A nanobody against a helix-and-strand surface of a YlxP-like protein

A surface where helix meets strand poses two chemical problems at once. Helices tie up most of their backbone in internal hydrogen bonds and must be recognized largely through their side chains, whereas a strand can offer backbone partners as well. On this YlxP-like protein from the Terrabacteria group, the helical part was mostly polar and charged, and the strand part included an exposed tyrosine. A binder had to replace the water around the polar groups while also fitting the aromatic ring.

Target sequence: MIVAVLRVELRLAGARSLKDKRRVVQSLLDRARREFRVAAAEVDRQDSWRRATLGFACVSAAADHASQILSRVTGLIERETRVELIDYAIEIL

Starting binder, a 113-residue nanobody: EVQLVESGGGVVQPGGSLRLSCVASRITPDLDIVAWYRQTPGNQRDWLATITRKGVARYADSVKGRFTVSRDNAKNTVYLQMNSLRPEDTALYYCRDLIYGYWGQGTLVTVSS

Predicted starting complex, target first:
Amino acid sequence: MIVAVLRVELRLAGARSLKDKRRVVQSLLDRARREFRVAAAEVDRQDSWRRATLGFACVSAAADHASQILSRVTGLIERETRVELIDYAIEIL
Amino acid sequence: EVQLVESGGGVVQPGGSLRLSCVASRITPDLDIVAWYRQTPGNQRDWLATITRKGVARYADSVKGRFTVSRDNAKNTVYLQMNSLRPEDTALYYCRDLIYGYWGQGTLVTVSS
């Protein structure tokens, strides 16, 4: 059993309030869960309206498959025009 | 039978530089998130660097500051610039598309006096 995690750091330069940021973040989390069947949450910087730290997790029989799922999540996030991906890390536990 | 094709490997002296290229060899989607790995005989492939479609890069601690990953999306090509090469950098170097999981056959880099 393989467990993999993804941590991403985002900038929301266009966000004008904490509510505005949370709407964008919730949209990304929901889309990742729905499309890739991953666990997803905002895991840090909850009080910042211009930054967000998101965490994602999945299980698989194979490390390559788990990494592929989380790479696809990273791609989904990078295509979101309302955020800028600053950094990311995928780790096999 | 889609393959990624690495090129640019060769023999260099310690302290030298090489630039590796990675391109899709047949009818494939454009490269997306691409990673570089290297492998010595009898060992697992070691991750070196990853670059996203928009150019966000990460590096393994062992190569940070010496290697730079970059891309030219108009040419559908990803590069690995390797500077300050050391004998321990001698390995077979692979690129991999992380969205679809494709690997290349590798390009050999030898760093020796």
């Amino acid at each position: 059993m393989i467990v993999a995690v993804l941590r991403v750091e985002l900038r929301l330069a266009g966000a004008r309030s904490l509510k505005d940021k949370r709407r964008v973040v919730q949209s990304l989390l929901d889309r990742a869960r729905r499309e890739f069947r991953v666990a997803a949450a905002e895991v840090d910087r909850q009080d910042s309206w211009r930054r967000a730290t998101l965490g994602f997790a999945c299980v698989s029989a194979a490390a390559d498959h788990a990494s592929q799922i989380l790479s696809r999540v990273t791609g989904l996030i990078e295509r979101e025009t309302r955020v800028e991906l600053i950094d990311y890390a995928i780790e096999i536990l | 039978e889609v393959q990624l094709v690495e090129s640019g490997g060769g023999v260099v002296q310690p302290g030298g530089s090489l630039r590796l290229s990675c391109v899709a060899s047949r009818i494939t989607p454009d490269l997306d998130i691409v990673a570089w790995y290297r492998q010595t005989p009898g060992n697992q492939r070691d991750w070196l660097a990853t670059i996203t479609r928009k150019g966000v890069a990460r590096y393994a601690d062992s190569v940070k500051g010496r290697f730079t990953v970059s891309r030219d999306n108009a040419k559908n090509t990803v590069y690995l610039q390797m500077n300050s090469l050391r004998p321990e950098d001698t390995a077979l170097y692979y690129c991999r598309d992380l969205i679809y999981g494709y690997w290349g056959q590798g390009t050999l880099v030898t760093v020796s006096s």

Nothing was measured in a laboratory; all structures were predicted, and each effect was judged from the modelled interface. Numbering is sequential along each chain and follows no antibody convention.

At the start, the nanobody's CDR1 placed I33 against target S71 and T74. In CDR2, binder residues T52, R53 and K54 hydrogen-bonded to target E78, while T50, T52, V56 and R58 surrounded target Y88. In CDR3, R96 formed a salt bridge with target D64, and the I99 backbone bonded to target Q68 and R72. Each candidate carried one binder substitution and was compared with the parent, the best design up to that point.

I51Y, in CDR2, scored far below the parent. The isoleucine had only grazed target Y88, and with tyrosine the complex could not be modelled reliably. So slight a contact did not explain the loss. This position usually faces into a nanobody's own core, so the larger ring may have disturbed the support for the loop.

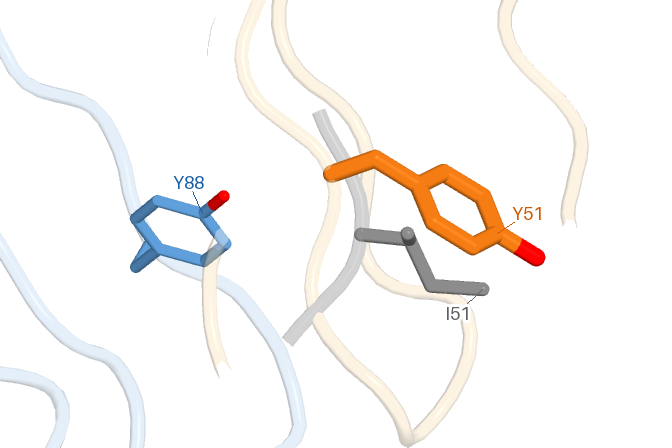
I51Y near target Y88, with the old side chain in gray, the new one in orange and target residues in blue. Here and below, any dashes link polar atoms that lie close in one sampled model; the discussion ignores those that don't recur across predictions.

K54H was strongly disfavored by the calculation, and no dependable binding geometry emerged. In CDR2, the lysine had lain against target E78 and formed two hydrogen bonds with it, one through each residue's backbone. Histidine is shorter, stiffer and mostly neutral, and probably could not match that reach beside an acidic residue.

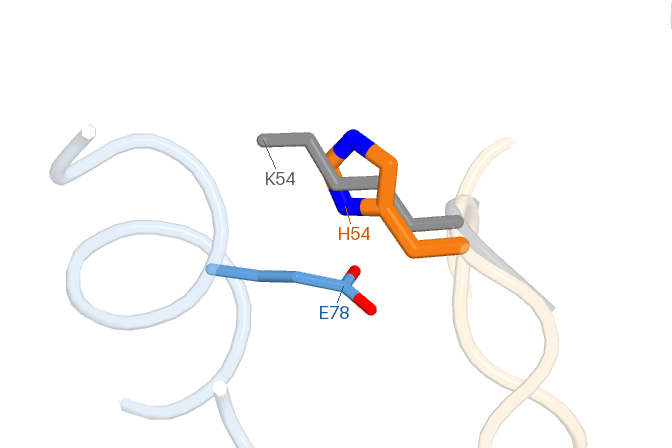
K54H beside target E78.

T50I left the prediction essentially unchanged and was not kept. Both side chains at this CDR2 position rested against target Y88, and the candidate added a backbone hydrogen bond from binder V56 to the same tyrosine. A larger nonpolar group was thus tolerated, but brought no evident advantage.

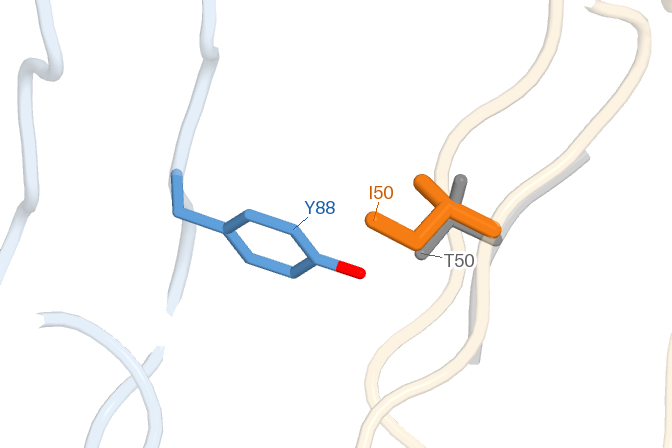
T50I beside target Y88.

T50S gave a predicted gain and became the parent. Where threonine had simply leaned on target Y88, serine hydrogen-bonded to it. Both have a hydroxyl, but serine lacks the neighboring methyl group, which may have freed it to turn toward its partner. Taken with the isoleucine result, this suggested that a well-placed polar group mattered more here than bulk.

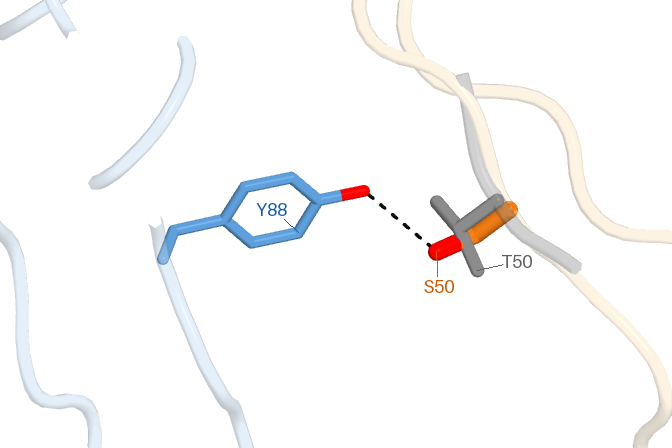
T50S beside target Y88.

R58V produced a large predicted loss, leaving the nanobody without a trustworthy placement. This CDR2 arginine had donated a hydrogen bond to the backbone of target Y88 and covered parts of Y88 and A89. Valine's side chain cannot form such a bond, and may have left a backbone group on the strand without a partner.

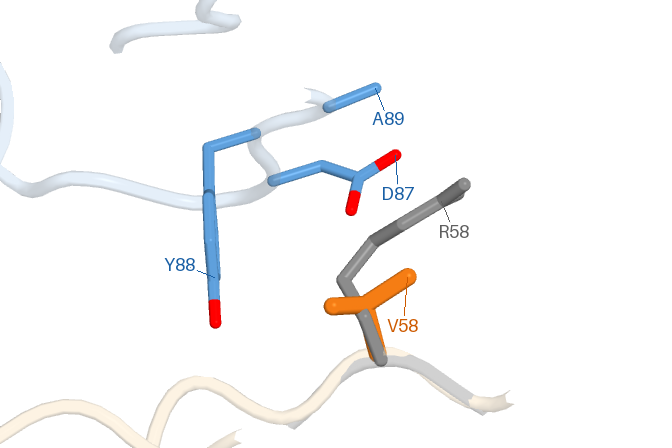
R58V, laid onto the parent's pose, with target D87, Y88 and A89.

I51T scored level with the parent, which was retained. Threonine brushed target Y88 as lightly as isoleucine had. Both branch at the beta carbon and are more compact than tyrosine, so the position appeared more sensitive to size and shape than to polarity.

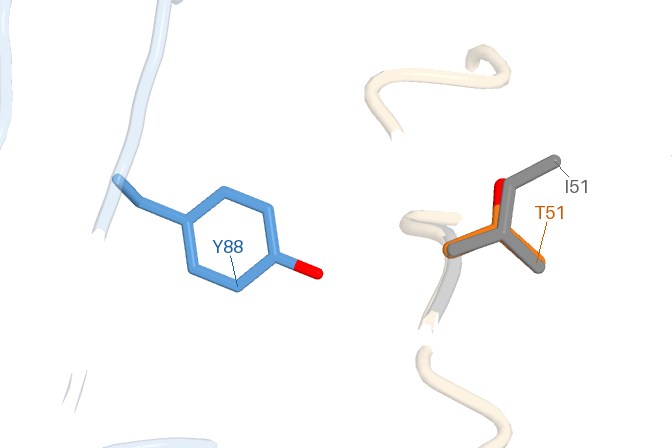
I51T near target Y88.

V56R fell far below the parent. The CDR2 valine had nestled against target L85 and Y88, whereas the arginine candidate yielded no credible complex. Although acidic target residues lay nearby, a long charged side chain probably fitted poorly in a spot lined by a leucine and an aromatic ring.

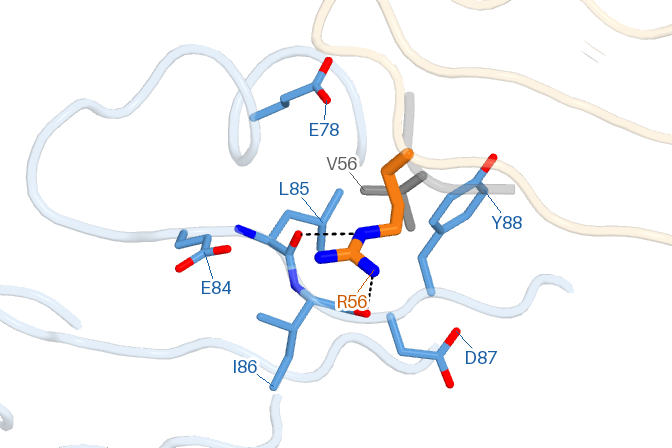
V56R with target E78 and the E84 to Y88 segment.

R53V was heavily disfavored, and its position on the target became uncertain. The arginine in CDR2 had bonded to target E78 through its backbone, which valine also possesses, so the contacts alone did not account for the result. Beta branching may have altered the turn, or the positive charge may have helped near the glutamate.

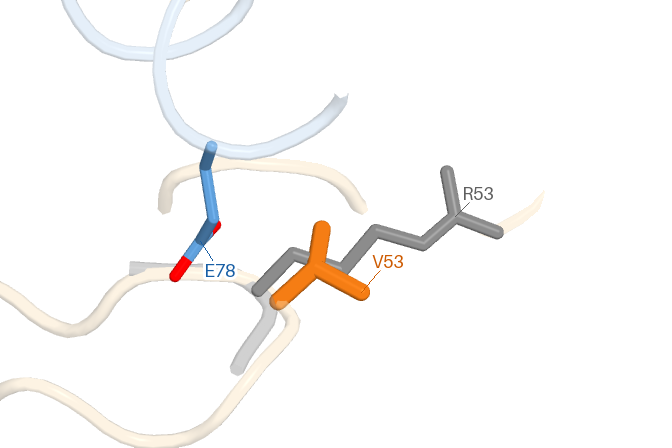
R53V beside target E78.

I33N brought a large predicted loss, with no reliable model of the complex. In the current parent, this CDR1 isoleucine made only light contact with target S71 and Y88, between helix and strand. An amide placed there would have to shed water and find new partners, a cost that a nonpolar side chain presumably avoided.

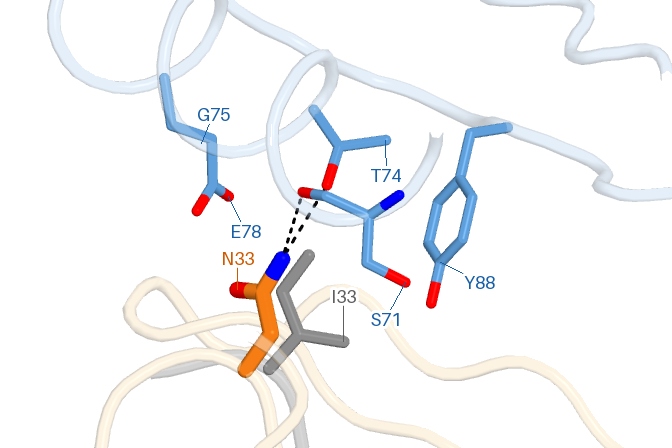
I33N among target S71, T74, G75, E78 and Y88.

L98F, in CDR3, scored below the parent. Leucine had skimmed target Q68 and S71, while phenylalanine pressed against S71 and I90. Binder residues S50, I51 and V56 gained backbone hydrogen bonds to target Y88, and binder D32 no longer sat close to the like charge of target E78. However, binder R53 and K54 lost their backbone bonds to E78. The ring appeared to shift the nanobody toward the strand, at a cost that the added contacts did not repay.

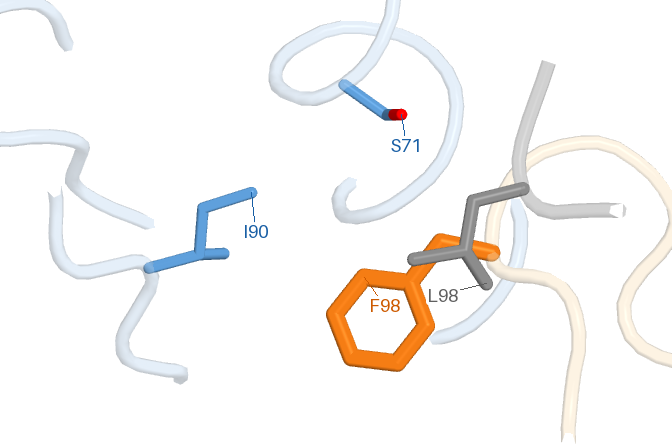
L98F with target S71 and I90.

I33M was favored by the calculation and was carried forward alongside T50S. Isoleucine's glancing contacts with target S71 and Y88 gave way to firmer packing against S71, T74 and Y88. Methionine is longer and unbranched, and could plausibly bend into the space between helix and strand while keeping the nonpolar character that asparagine had lacked.

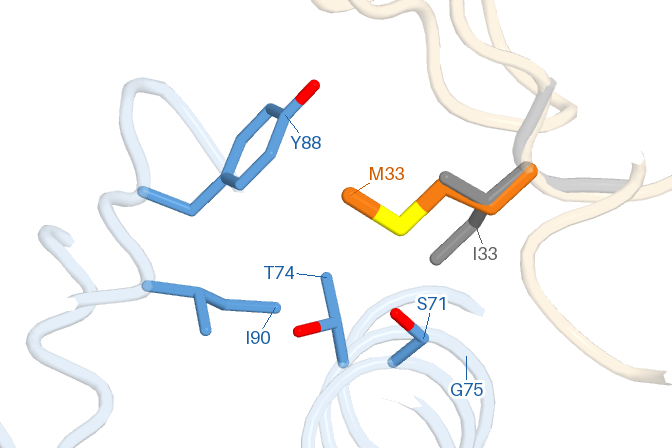
I33M among target S71, T74, G75, Y88 and I90.

G101S made no appreciable difference and was set aside. Glycine and serine at this CDR3 position both lay just within reach of target Q68. Binder Y100 lost its backbone hydrogen bond to Q68, while the close approach of binder D32 to target E78 also disappeared. The lost bond and the relieved repulsion may have offset each other.

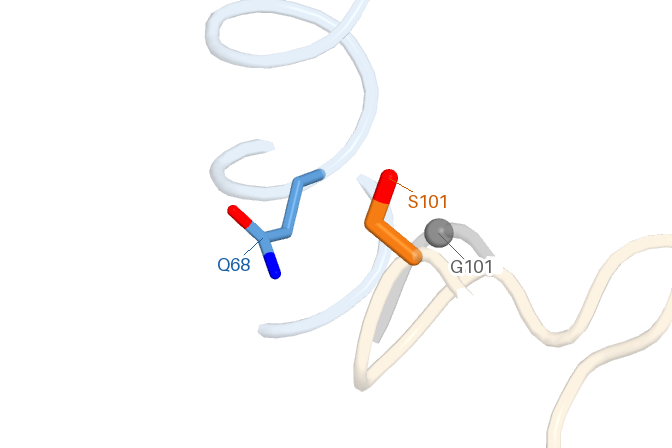
G101S near target Q68.

V56Y scored far below the parent, and its binding mode could not be predicted with confidence. Valine now made a backbone hydrogen bond to target Y88 in addition to contacting L85 and Y88. Tyrosine differs greatly from arginine in chemistry but shares its large size, so crowding against the strand was the simplest inference from the two results.

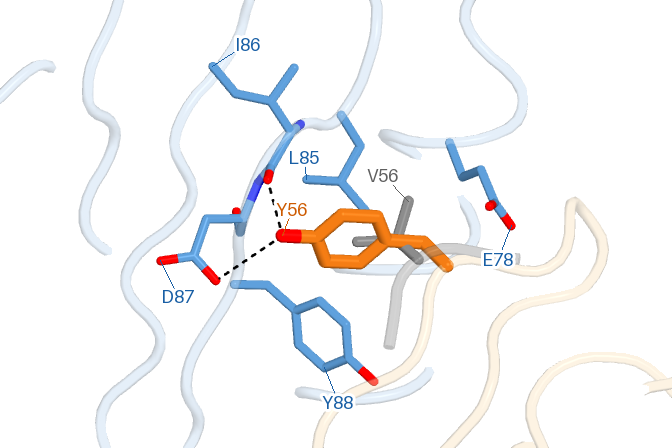
V56Y with target E78, L85, I86, D87 and Y88.

Y100V led to a predicted loss. The CDR3 tyrosine had hydrogen-bonded through its backbone to target Q68, whereas valine made only faint contact with Q68 and R72. Binder D32 again lost its proximity to target E78, but this did not compensate. The aromatic side chain may have helped hold the loop where its backbone could bond.

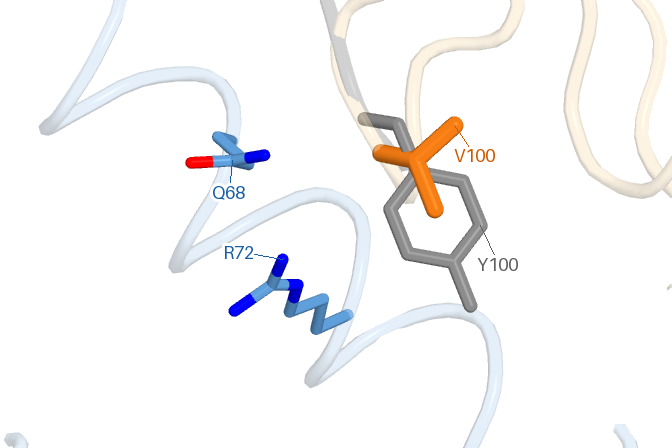
Y100V with target Q68 and R72.

T52R was sharply disfavored and gave no convincing bound arrangement. The CDR2 threonine had hydrogen-bonded to target E78 while fitting against both E78 and Y88. Arginine might seem a natural partner for a glutamate, but there was probably too little room for it between those two residues.

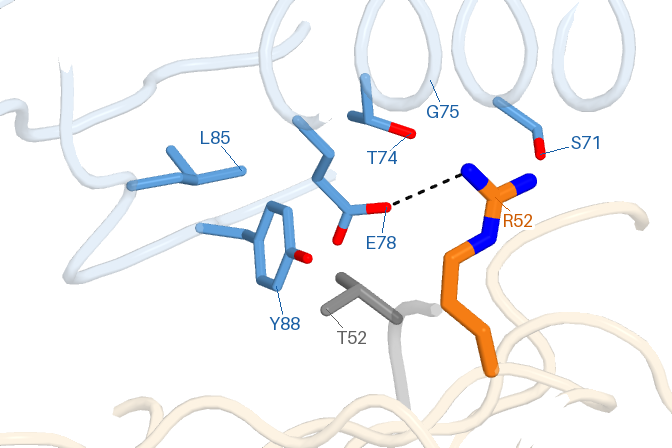
T52R among target S71, T74, G75, E78, L85 and Y88.

K54D caused a large predicted loss, and the complex again became uncertain. The lysine had supplied packing and two hydrogen bonds at target E78. Aspartate shortened the side chain and would have set a negative charge beside the glutamate. Since histidine had also fared badly, repulsion was unlikely to be the whole explanation, and lysine's length or positive charge appeared to matter.

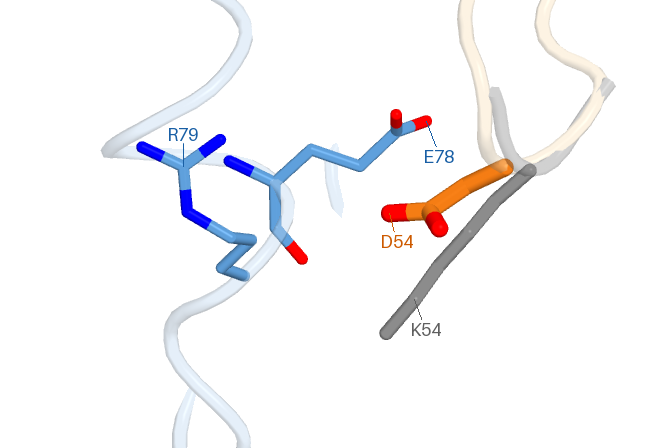
K54D, laid onto the parent's pose, with target E78 and R79.

R58S scored far above the parent and replaced it, joining I33M and T50S. Serine kept the hydrogen bond to the backbone of target Y88 and the contact with that residue, but gave up arginine's contact with A89 and the salt bridge it had by then formed with D87. Elsewhere, binder R96 settled against target D64 and bonded to its backbone and to S67, and binder D32 was no longer close to target E78. A short donor may have let the whole nanobody seat better. Valine, tried in an earlier parent, had been small too but lacked that donor.

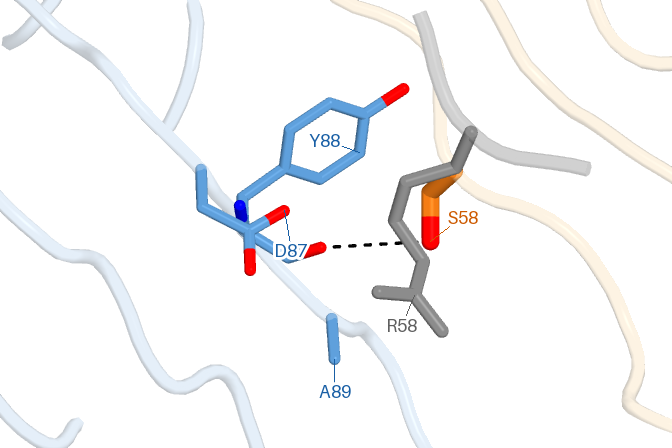
R58S with target D87, Y88 and A89.

V56I neither raised nor lowered the prediction appreciably, so valine stayed. Isoleucine preserved both the backbone hydrogen bond to target Y88 and the packing against it. One extra carbon on a similarly branched side chain evidently fitted where arginine and tyrosine had not.

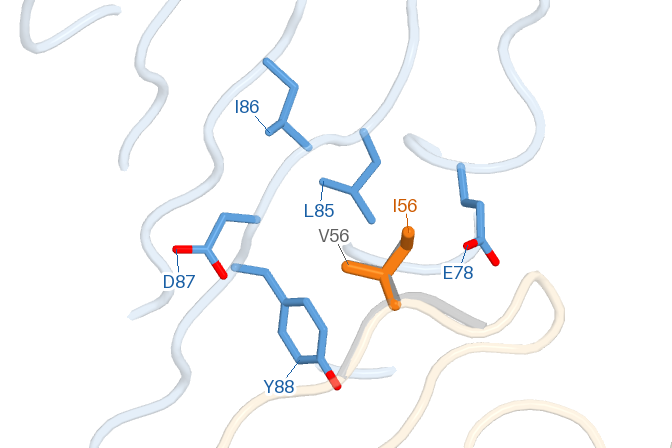
V56I with target E78, L85, I86, D87 and Y88.

G101S, tried again in the parent carrying R58S, was strongly disfavored. Glycine had lightly touched target Q68, serine grazed both D64 and Q68, and binder R96 lost its hydrogen bond to target S67. The same substitution had been neutral before that bond existed. Once R96 had settled against the helix, even a small side chain nearby may have been enough to disturb it.

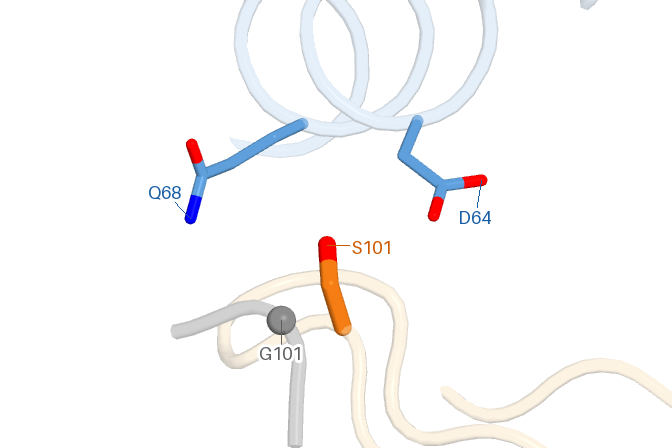
G101S with target D64 and Q68.

The best design overall was I33M+T50S+R58S, which scored far above the starting nanobody and had a confidently predicted interface.

Final sequence: EVQLVESGGGVVQPGGSLRLSCVASRITPDLDMVAWYRQTPGNQRDWLASITRKGVASYADSVKGRFTVSRDNAKNTVYLQMNSLRPEDTALYYCRDLIYGYWGQGTLVTVSS

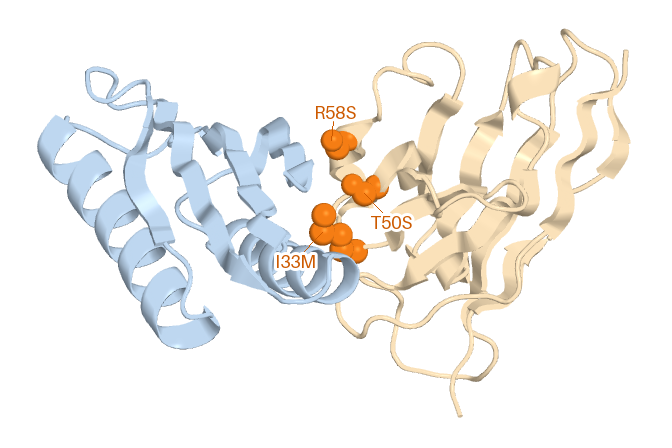
The final complex, with the target in pale blue, the binder in pale orange and the side chains that differ from the start as orange spheres.

The predictions favored a binder built closely around target Y88 and E78. Around Y88, they preferred serines at binder positions 50 and 58, each able to hydrogen-bond, with a compact valine or isoleucine at 56 and a beta-branched residue at 51. A flexible, nonpolar methionine at 33 joined Y88 to target S71 and T74. At E78, they favored keeping the small hydroxyl residue T52 and the basic R53 and K54, with their backbone hydrogen bonds intact. Along the helical surface, binder R96 engaged target D64 and S67, and I99 engaged Q68, S71 and R72, with L98, Y100 and G101 best left unchanged.

The calculations disfavored large side chains at binder positions 51, 52 and 56, an aromatic ring at 98, an amide at 33, valine at 53, 58 or 100, histidine or aspartate at 54, and serine at 101 once R58S was present. On this surface, close fit and well-placed hydrogen bonds were predicted to be worth more than added bulk or charge.